The target is a tail assembly chaperone from Pseudomonas.

Target sequence: MSYAVRNDGRGYRAVPSEAAIGADEWFSLELPPDPVVPLEQRVDAARVLRDGYLTTAAVRIAPLQDAVDLGSASAEDQALLALWKRYRVDLGRIEQQAGFPDDIDWPSEPVTNL

Starting minibinder: NRRRRRRRRYAIRRLRLILYYLIYQFRRLIRKGREKGELGSPAFRQKLDQIVRDIRAVMERLKRLEEEEQQQ

Modelled complex:
């Protein structure tokens, strides 16, 4: 797959060969790199994404914690609660990762076989 | 009213930023998985599925808001 990449940095398009490029384009055999996004915006996006994951975790944790508090949690409920709490803790620590915000090792959501 | 339209335009800009970041992270995840030979691992698949779900949700929300904006 070949590409015509705009000289002004505003995009690219797939082309069958170098003969198909326009005057204000250059030819590439590789997919051009991602557009530059300022650091501040990448940090903001990472934090927004984390906050969404935190909201999901809170929704999942609340009923499990209630079951524990009321003495009605099964062993599976308790195990799942621990996994969701670990997930939430790891989400809260993403800014401590050396790769933040560009190379974040996002924790995986707990999975259940129910 | 003007306050509802301003909130909608802000939400559109914010969602576009999130979408940009998610696509960037999706491409990075694929590149890293290919480099490490981990494309078939369950852990990699789980992370990939999560990003795809997030991209789809943002795209659907953005589409609805952009249609509402055009109706004004």
């Amino acid at each position: 797959m070949s590409y015509a990449v705009r000289n002004d940095g505003r995009g690219y398009r797939a082309v069958p060969s170098e003969a198909a490029i326009g005057a204000d384009e250059w030819f590439s055999l590789e997919l051009p790199p991602d557009p530059v996004v300022p650091l501040e915006q990448r940090v903001d996006a990472a934090r927004v994404l984390r906050d969404g994951y935190l909201t999901t975790a809170a929704v999942r944790i609340a009923p499990l914690q209630d079951a524990v508090d009321l003495g009605s949690a099964s062993a599976e409920d308790q195990a799942l609660l621990a996994l969701w709490k670990r997930y939430r803790v790891d989400l809260g620590r993403i800014e401590q990762q050396a790769g933040f915000p560009d190379d974040i090792d996002w924790p995986s959501e707990p999975v259940t076989n129910l | 009213n003007r306050r509802r339209r301003r909130r909608r335009r802000y939400a559109i800009r914010r969602l576009r930023l999130i979408l940009y970041y998610l696509i960037y992270q999706f491409r990075r995840l694929i590149r890293k998985g290919r480099e490490k030979g981990e494309l078939g691992s369950p852990a990699f698949r789980q992370k990939l599925d999560q990003i795809v779900r997030d991209i789809r949700a943002v795209m659907e929300r953005l589409k609805r808001l952009e249609e509402e904006e055009q109706q004004q």

Every structure and outcome here comes from computational prediction, and none has been measured.

What happens when the starting binder takes Leu17→Val/Gln46→Phe?

Predicted binding stays about the same. The edits sit in the binder's first and second helices, respectively, but the binder cannot be reliably placed on the target with or without them. The starting design remains the current lead.

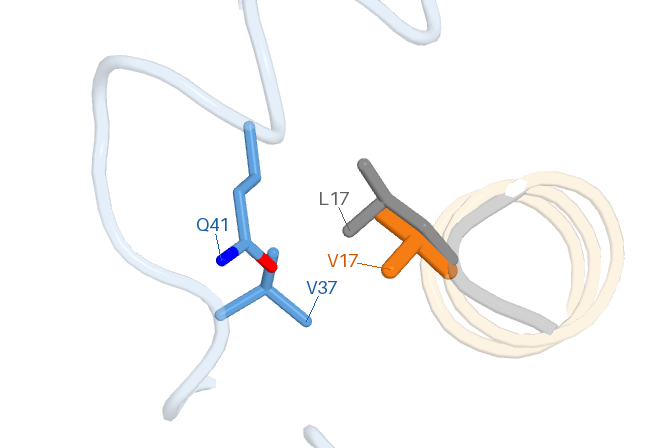
Leu17→Val, with the old side chain in gray, the new one in orange, and target Val37 and Gln41 in blue. Here and below, any dashes link polar atoms that lie close in one sampled model; the text goes by what most predictions agree on, which may be fewer bonds.

How does Tyr21→Lys/Arg27→Met/Gln46→Phe/Lys47→Gly fare?

This candidate is predicted to weaken binding and is dropped. It changes two residues in each helix, and with neither design settling into a dependable arrangement, contacts cannot explain the loss.

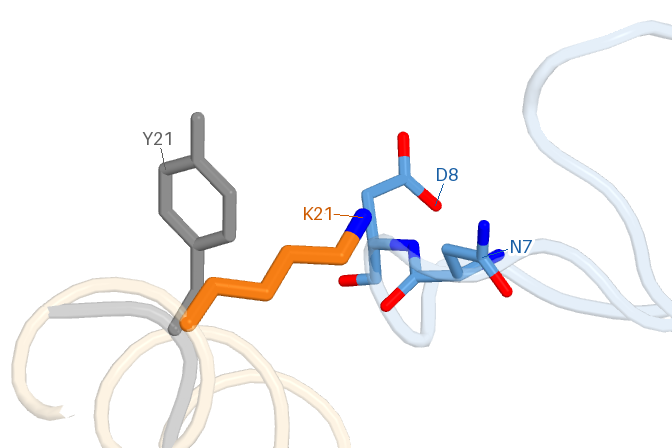
Tyr21→Lys, shown with target Asn7 and Asp8.

What comes of Ile18→Val/Gln50→His?

The pair is predicted to strengthen binding, and the candidate becomes the current lead. A well-defined interface now appears. Val18, on the binder's first helix, rests against target Ala45, Val48 and Leu49, a nonpolar helical patch suited to a compact hydrophobic side chain. His50, on the second helix, meets target Tyr53. Either edit, or both, could be responsible.

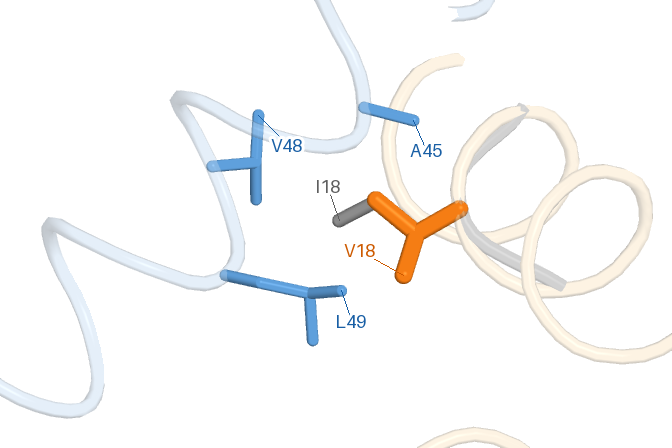
Ile18→Val, shown with target Ala45, Val48 and Leu49.

What does Leu17→Phe/Arg28→Lys do?

Modelled binding weakens, so neither edit is kept. In the current lead, binder Leu17 lies against target Gln41, and binder Arg28 forms a salt bridge with target Asp103. The candidate has no reliable placement. Phenylalanine may be too bulky, or lysine may not reproduce arginine's pairing geometry, but the two effects cannot be separated.

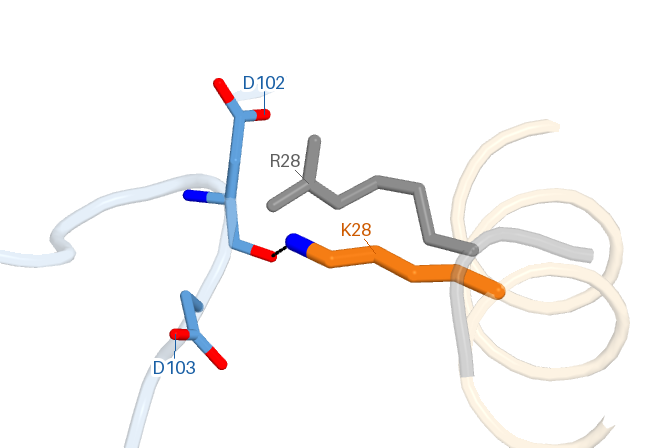
Arg28→Lys, shown with target Asp102 and Asp103.

And Gln25→Val on its own?

This edit is predicted to strengthen binding greatly and is carried forward. Gln25, on the binder's first helix, presses against target Asp102, whereas valine only grazes it. Nearby, binder Leu17 gains contact with target Asp44 and Ala45, and binder Tyr24 with target Asp102. The shorter side chain may let the helix sit more snugly, so that its neighbors engage the target more fully.

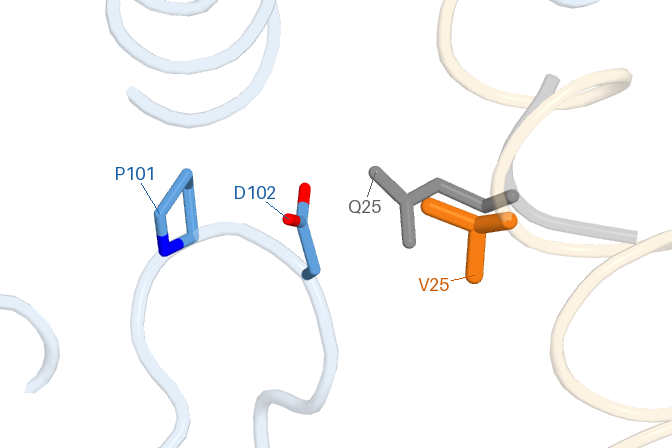
Gln25→Val, shown with target Pro101 and Asp102.

How does the binder respond to Tyr24→Arg/Phe26→Arg?

Predicted binding weakens sharply, and the current lead stands. Before the edits, binder Tyr24 nestles among target Pro35, Arg42 and Asp102, while binder Phe26 leans on target Trp26. Afterward, the binder's position is uncertain. Trading both rings for positive charges plausibly costs packing and adds repulsion from target Arg42, though neither edit is isolated.

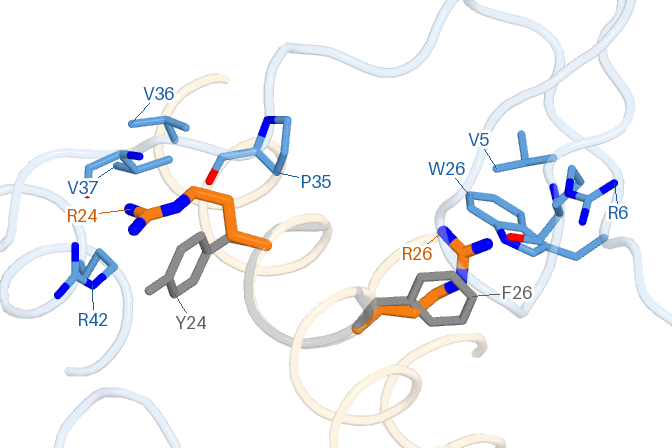
Tyr24→Arg/Phe26→Arg, with target residues including Trp26, Pro35 and Arg42.

What is the effect of Leu17→Ser/Tyr21→Leu?

The candidate is predicted to weaken binding greatly and is set aside. Binder Leu17 ordinarily covers target Gln41, Asp44 and Ala45. Binder Tyr21 spans target Arg42, Ala45, Ala46 and Leu49 and hydrogen bonds to the backbone of target Pro101. Serine offers little nonpolar surface and leucine lacks tyrosine's ring and hydroxyl, which together may explain why no clear binding arrangement survives.

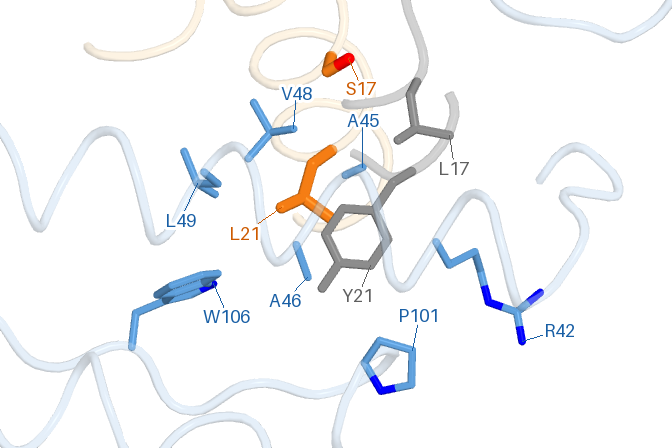
Leu17→Ser/Tyr21→Leu, with target residues including Arg42, Ala45, Leu49 and Pro101.

What about Tyr24→Leu/Ile55→Lys?

Computed binding is essentially unchanged, and the edits are not adopted. Binder Leu24 keeps contact with target Arg42 but trades target Pro35 and Asp102 for Asp34. On the second helix, Ile55 rests on target Trp26, while its lysine replacement merely brushes target Tyr12. The binder shifts, and its Leu17 leaves target Asp44 and Ala45. New contacts may compensate: binder Leu19 and Met59 meet target Arg10 and Arg6, respectively, and binder Glu66 forms a salt bridge with that same Arg10.

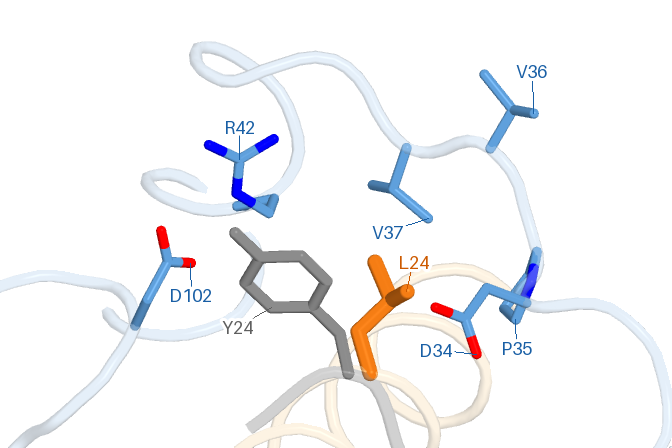
Tyr24→Leu, with target residues including Asp34, Pro35, Arg42 and Asp102.

What follows from the single edit Leu22→Gln?

It is predicted to weaken binding, so leucine stays. Leu22, on the binder's first helix, sits against target Leu49, which glutamine hardly reaches. The binder also moves, and its Arg28 replaces its Lys47 as the salt bridge partner of target Asp103. A polar amide seems a poor match for this hydrophobic spot.

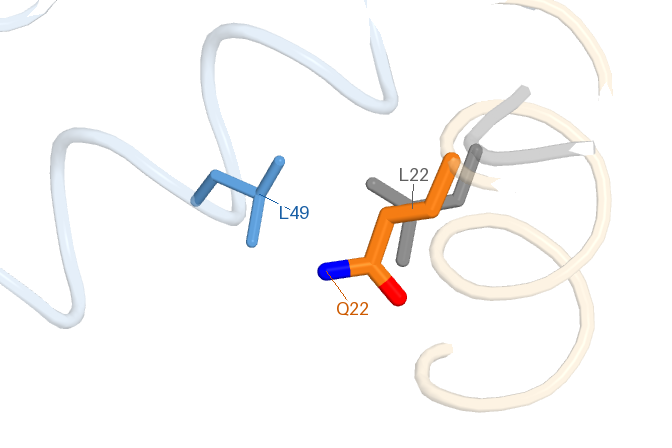
Leu22→Gln, shown with target Leu49.

How does Ile30→Phe/Met59→Ile compare with the current lead?

Predicted binding holds about level, and the current lead is retained. Binder Ile30 and Met59 only skim target Gly9 and Ser28, respectively, and neither replacement makes a lasting contact, suggesting that both positions are peripheral. The binder shifts, and target Asp103 again switches from binder Lys47 to Arg28, so that exchange need not be costly.

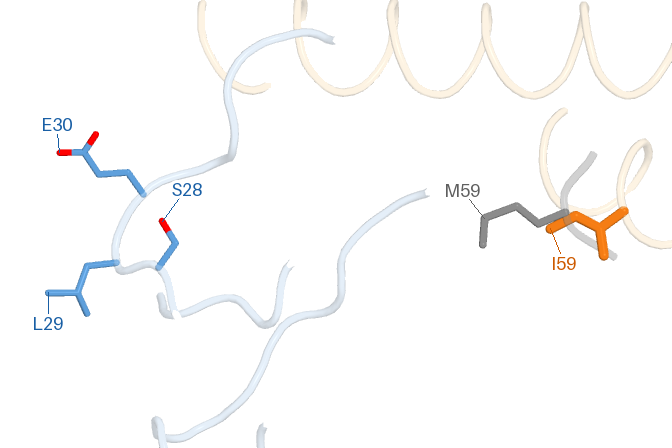
Met59→Ile, shown with target Ser28, Leu29 and Glu30.

What happens with Tyr24→Arg/Glu66→Tyr?

Binding is predicted to weaken greatly, and the candidate is discarded. In the current lead, binder Tyr24 touches target Pro35, Arg42 and Asp102, while binder Glu66 has no regular partner. The edited binder cannot be placed with confidence. Both candidates carrying Arg24 suffer large losses, which points toward trouble with a positive charge beside target Arg42, although each includes another edit.

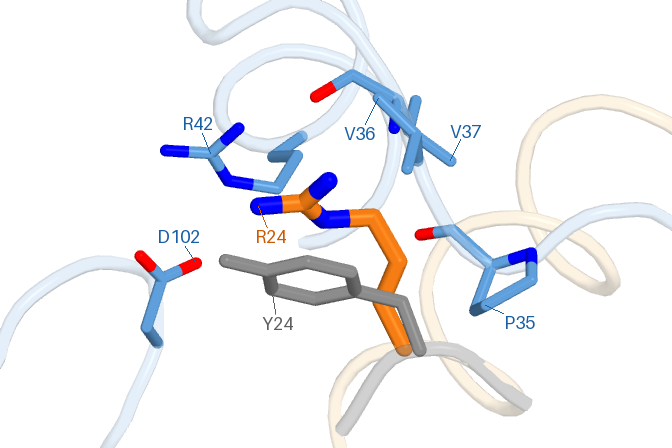
Tyr24→Arg, with target residues including Pro35, Arg42 and Asp102.

What does Leu15→Ala/Glu60→Ala do?

Modelled binding strengthens, making this candidate the current lead. Neither position, one in each binder helix, touches the target consistently before or after, so contacts do not explain the gain. Alanine favors helices and might help indirectly.

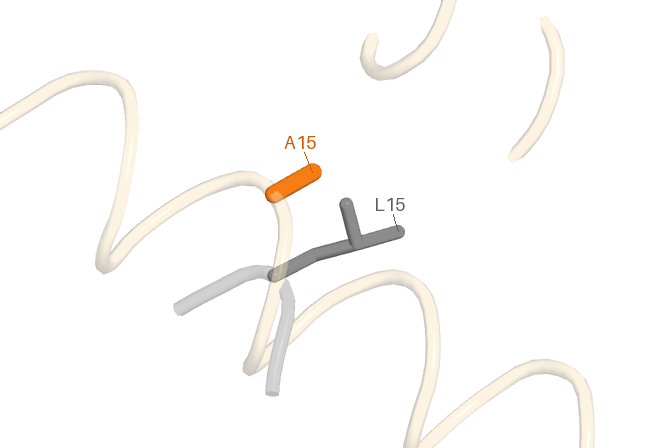
Leu15→Ala, with no target residue close enough to be drawn.

How does Tyr10→Arg/Arg14→Leu/Tyr20→Pro/Leu48→His fare?

Together these edits are predicted to strengthen binding, and all are carried forward. Binder Leu14 lies against target Val48, as arginine does before the edit, and may suit that nonpolar neighbor better. Binder Tyr20 grazes target Val37, while Pro20 lightly touches both it and target Pro35. Binder positions 10 and 48 make no persistent contact in either form. No single edit can be credited, and since proline usually disturbs helices, its presence here is no general recommendation.

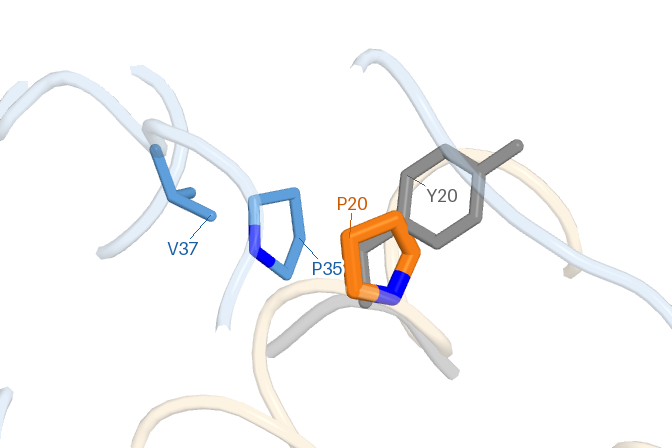
Tyr20→Pro, shown with target Pro35 and Val37.

What comes of Val18→Glu/Arg27→Ile?

The pair is predicted to weaken binding and is not kept. Binder Glu18 still meets target Val48 and Leu49 but loses target Ala45. Binder position 27 gives up a salt bridge with target Asp34 and instead rests against target Tyr12, Asp34 and Pro35. As the binder shifts, its Ile23 reaches target Gly11 and its Arg31 pairs with target Asp34. Because the salt bridge is replaced, the charge on the hydrophobic patch is a likely cause, though an unproven one.

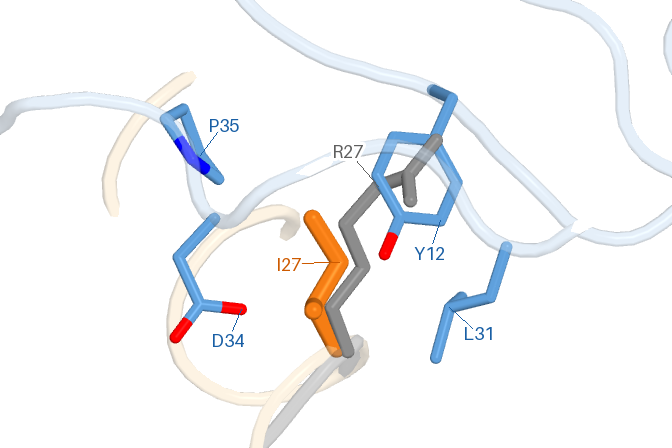
Arg27→Ile, shown with target Tyr12, Leu31, Asp34 and Pro35.

What is the effect of Leu22→Val/Arg28→Tyr?

Predicted binding becomes far weaker, leaving the current lead in place. There, binder Leu22 contacts target Leu49 and binder Arg28 lies along target Asp102, whereas the candidate has no dependable placement. Valine may be too short to fill leucine's role, and tyrosine removes a positive charge beside an acidic loop. Either could contribute.

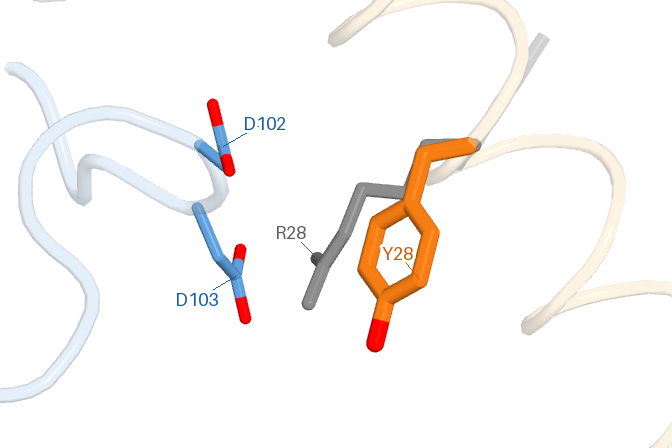
Arg28→Tyr, shown with target Asp102 and Asp103.

What about Leu17→Val/Ile23→Val/Tyr24→Gln/Val25→Ala?

This candidate is predicted to weaken binding greatly and is dropped. Binder Val17 keeps target Gln41 and Ala45 but loses Asp44. Where binder Tyr24 presses on target Arg42 and Asp102, glutamine only brushes target Pro35 and Arg42. Binder Ala25 loses target Asp102, and binder position 23 has no consistent contact either way. Elsewhere, binder Pro20, Arg28 and His50 gain packing against target Val37, Asp103 and Tyr53, respectively, but His50's hydrogen bond to that tyrosine disappears, as does the salt bridge from binder Lys47 to target Asp103. Shrinking several side chains at once probably leaves the interface underfilled.

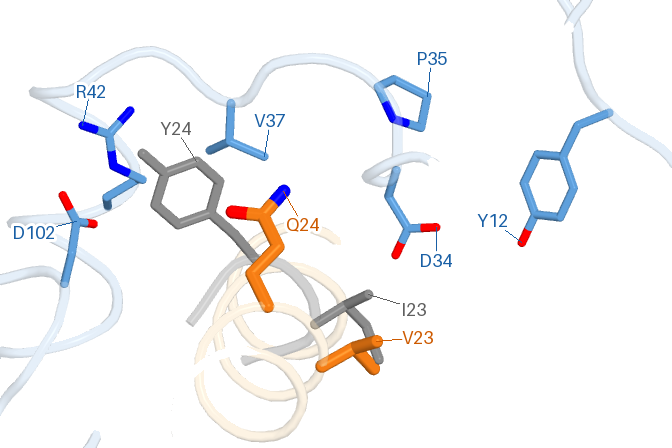
Ile23→Val/Tyr24→Gln, with target residues including Pro35, Arg42 and Asp102.

Which design comes out best overall?

It is the one carrying Tyr10→Arg/Arg14→Leu/Leu15→Ala/Ile18→Val/Tyr20→Pro/Gln25→Val/Leu48→His/Gln50→His/Glu60→Ala. It is predicted to bind far more strongly than the starting design, through a confidently modelled interface.

Final sequence: NRRRRRRRRRAIRLARLVLPYLIYVFRRLIRKGREKGELGSPAFRQKHDHIVRDIRAVMARLKRLEEEEQQQ

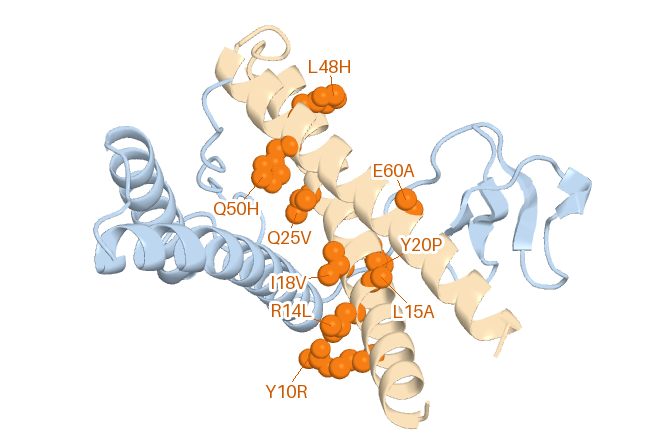
The whole final complex, with the target in pale blue, the binder in pale orange, and side chains that differ from the start as orange spheres.

What does this target want from a binder?

The predictions favor a hydrophobic face on the binder's first helix, where Leu14, Leu17, Val18 and Leu22 cover the target helix around Ala45, Val48 and Leu49. Binder Tyr21 adds a broad ring and a hydrogen bond to the backbone of target Pro101. Beside target Arg42, they favor tyrosine at binder position 24, with leucine tolerated in one paired edit. At binder position 25, compact valine is clearly preferred to glutamine.

Charged and polar groups surround this core in the modelled complex. Binder Arg27 and Lys47 form salt bridges with target Asp34 and Asp103, respectively, and binder Arg28 lies against target Asp102. On the binder's second helix, Gln46 hydrogen bonds to target Ser108, His50 and Asp54 hydrogen bond to target Tyr53, and His50 also rests on target Trp106.

The predictions disfavor polar glutamine at binder position 22. Less certainly, because the edits come in groups, they argue against a charge at binder position 18 or 24, serine or phenylalanine at 17, replacing Tyr21 or Arg28, and trimming several interface side chains together.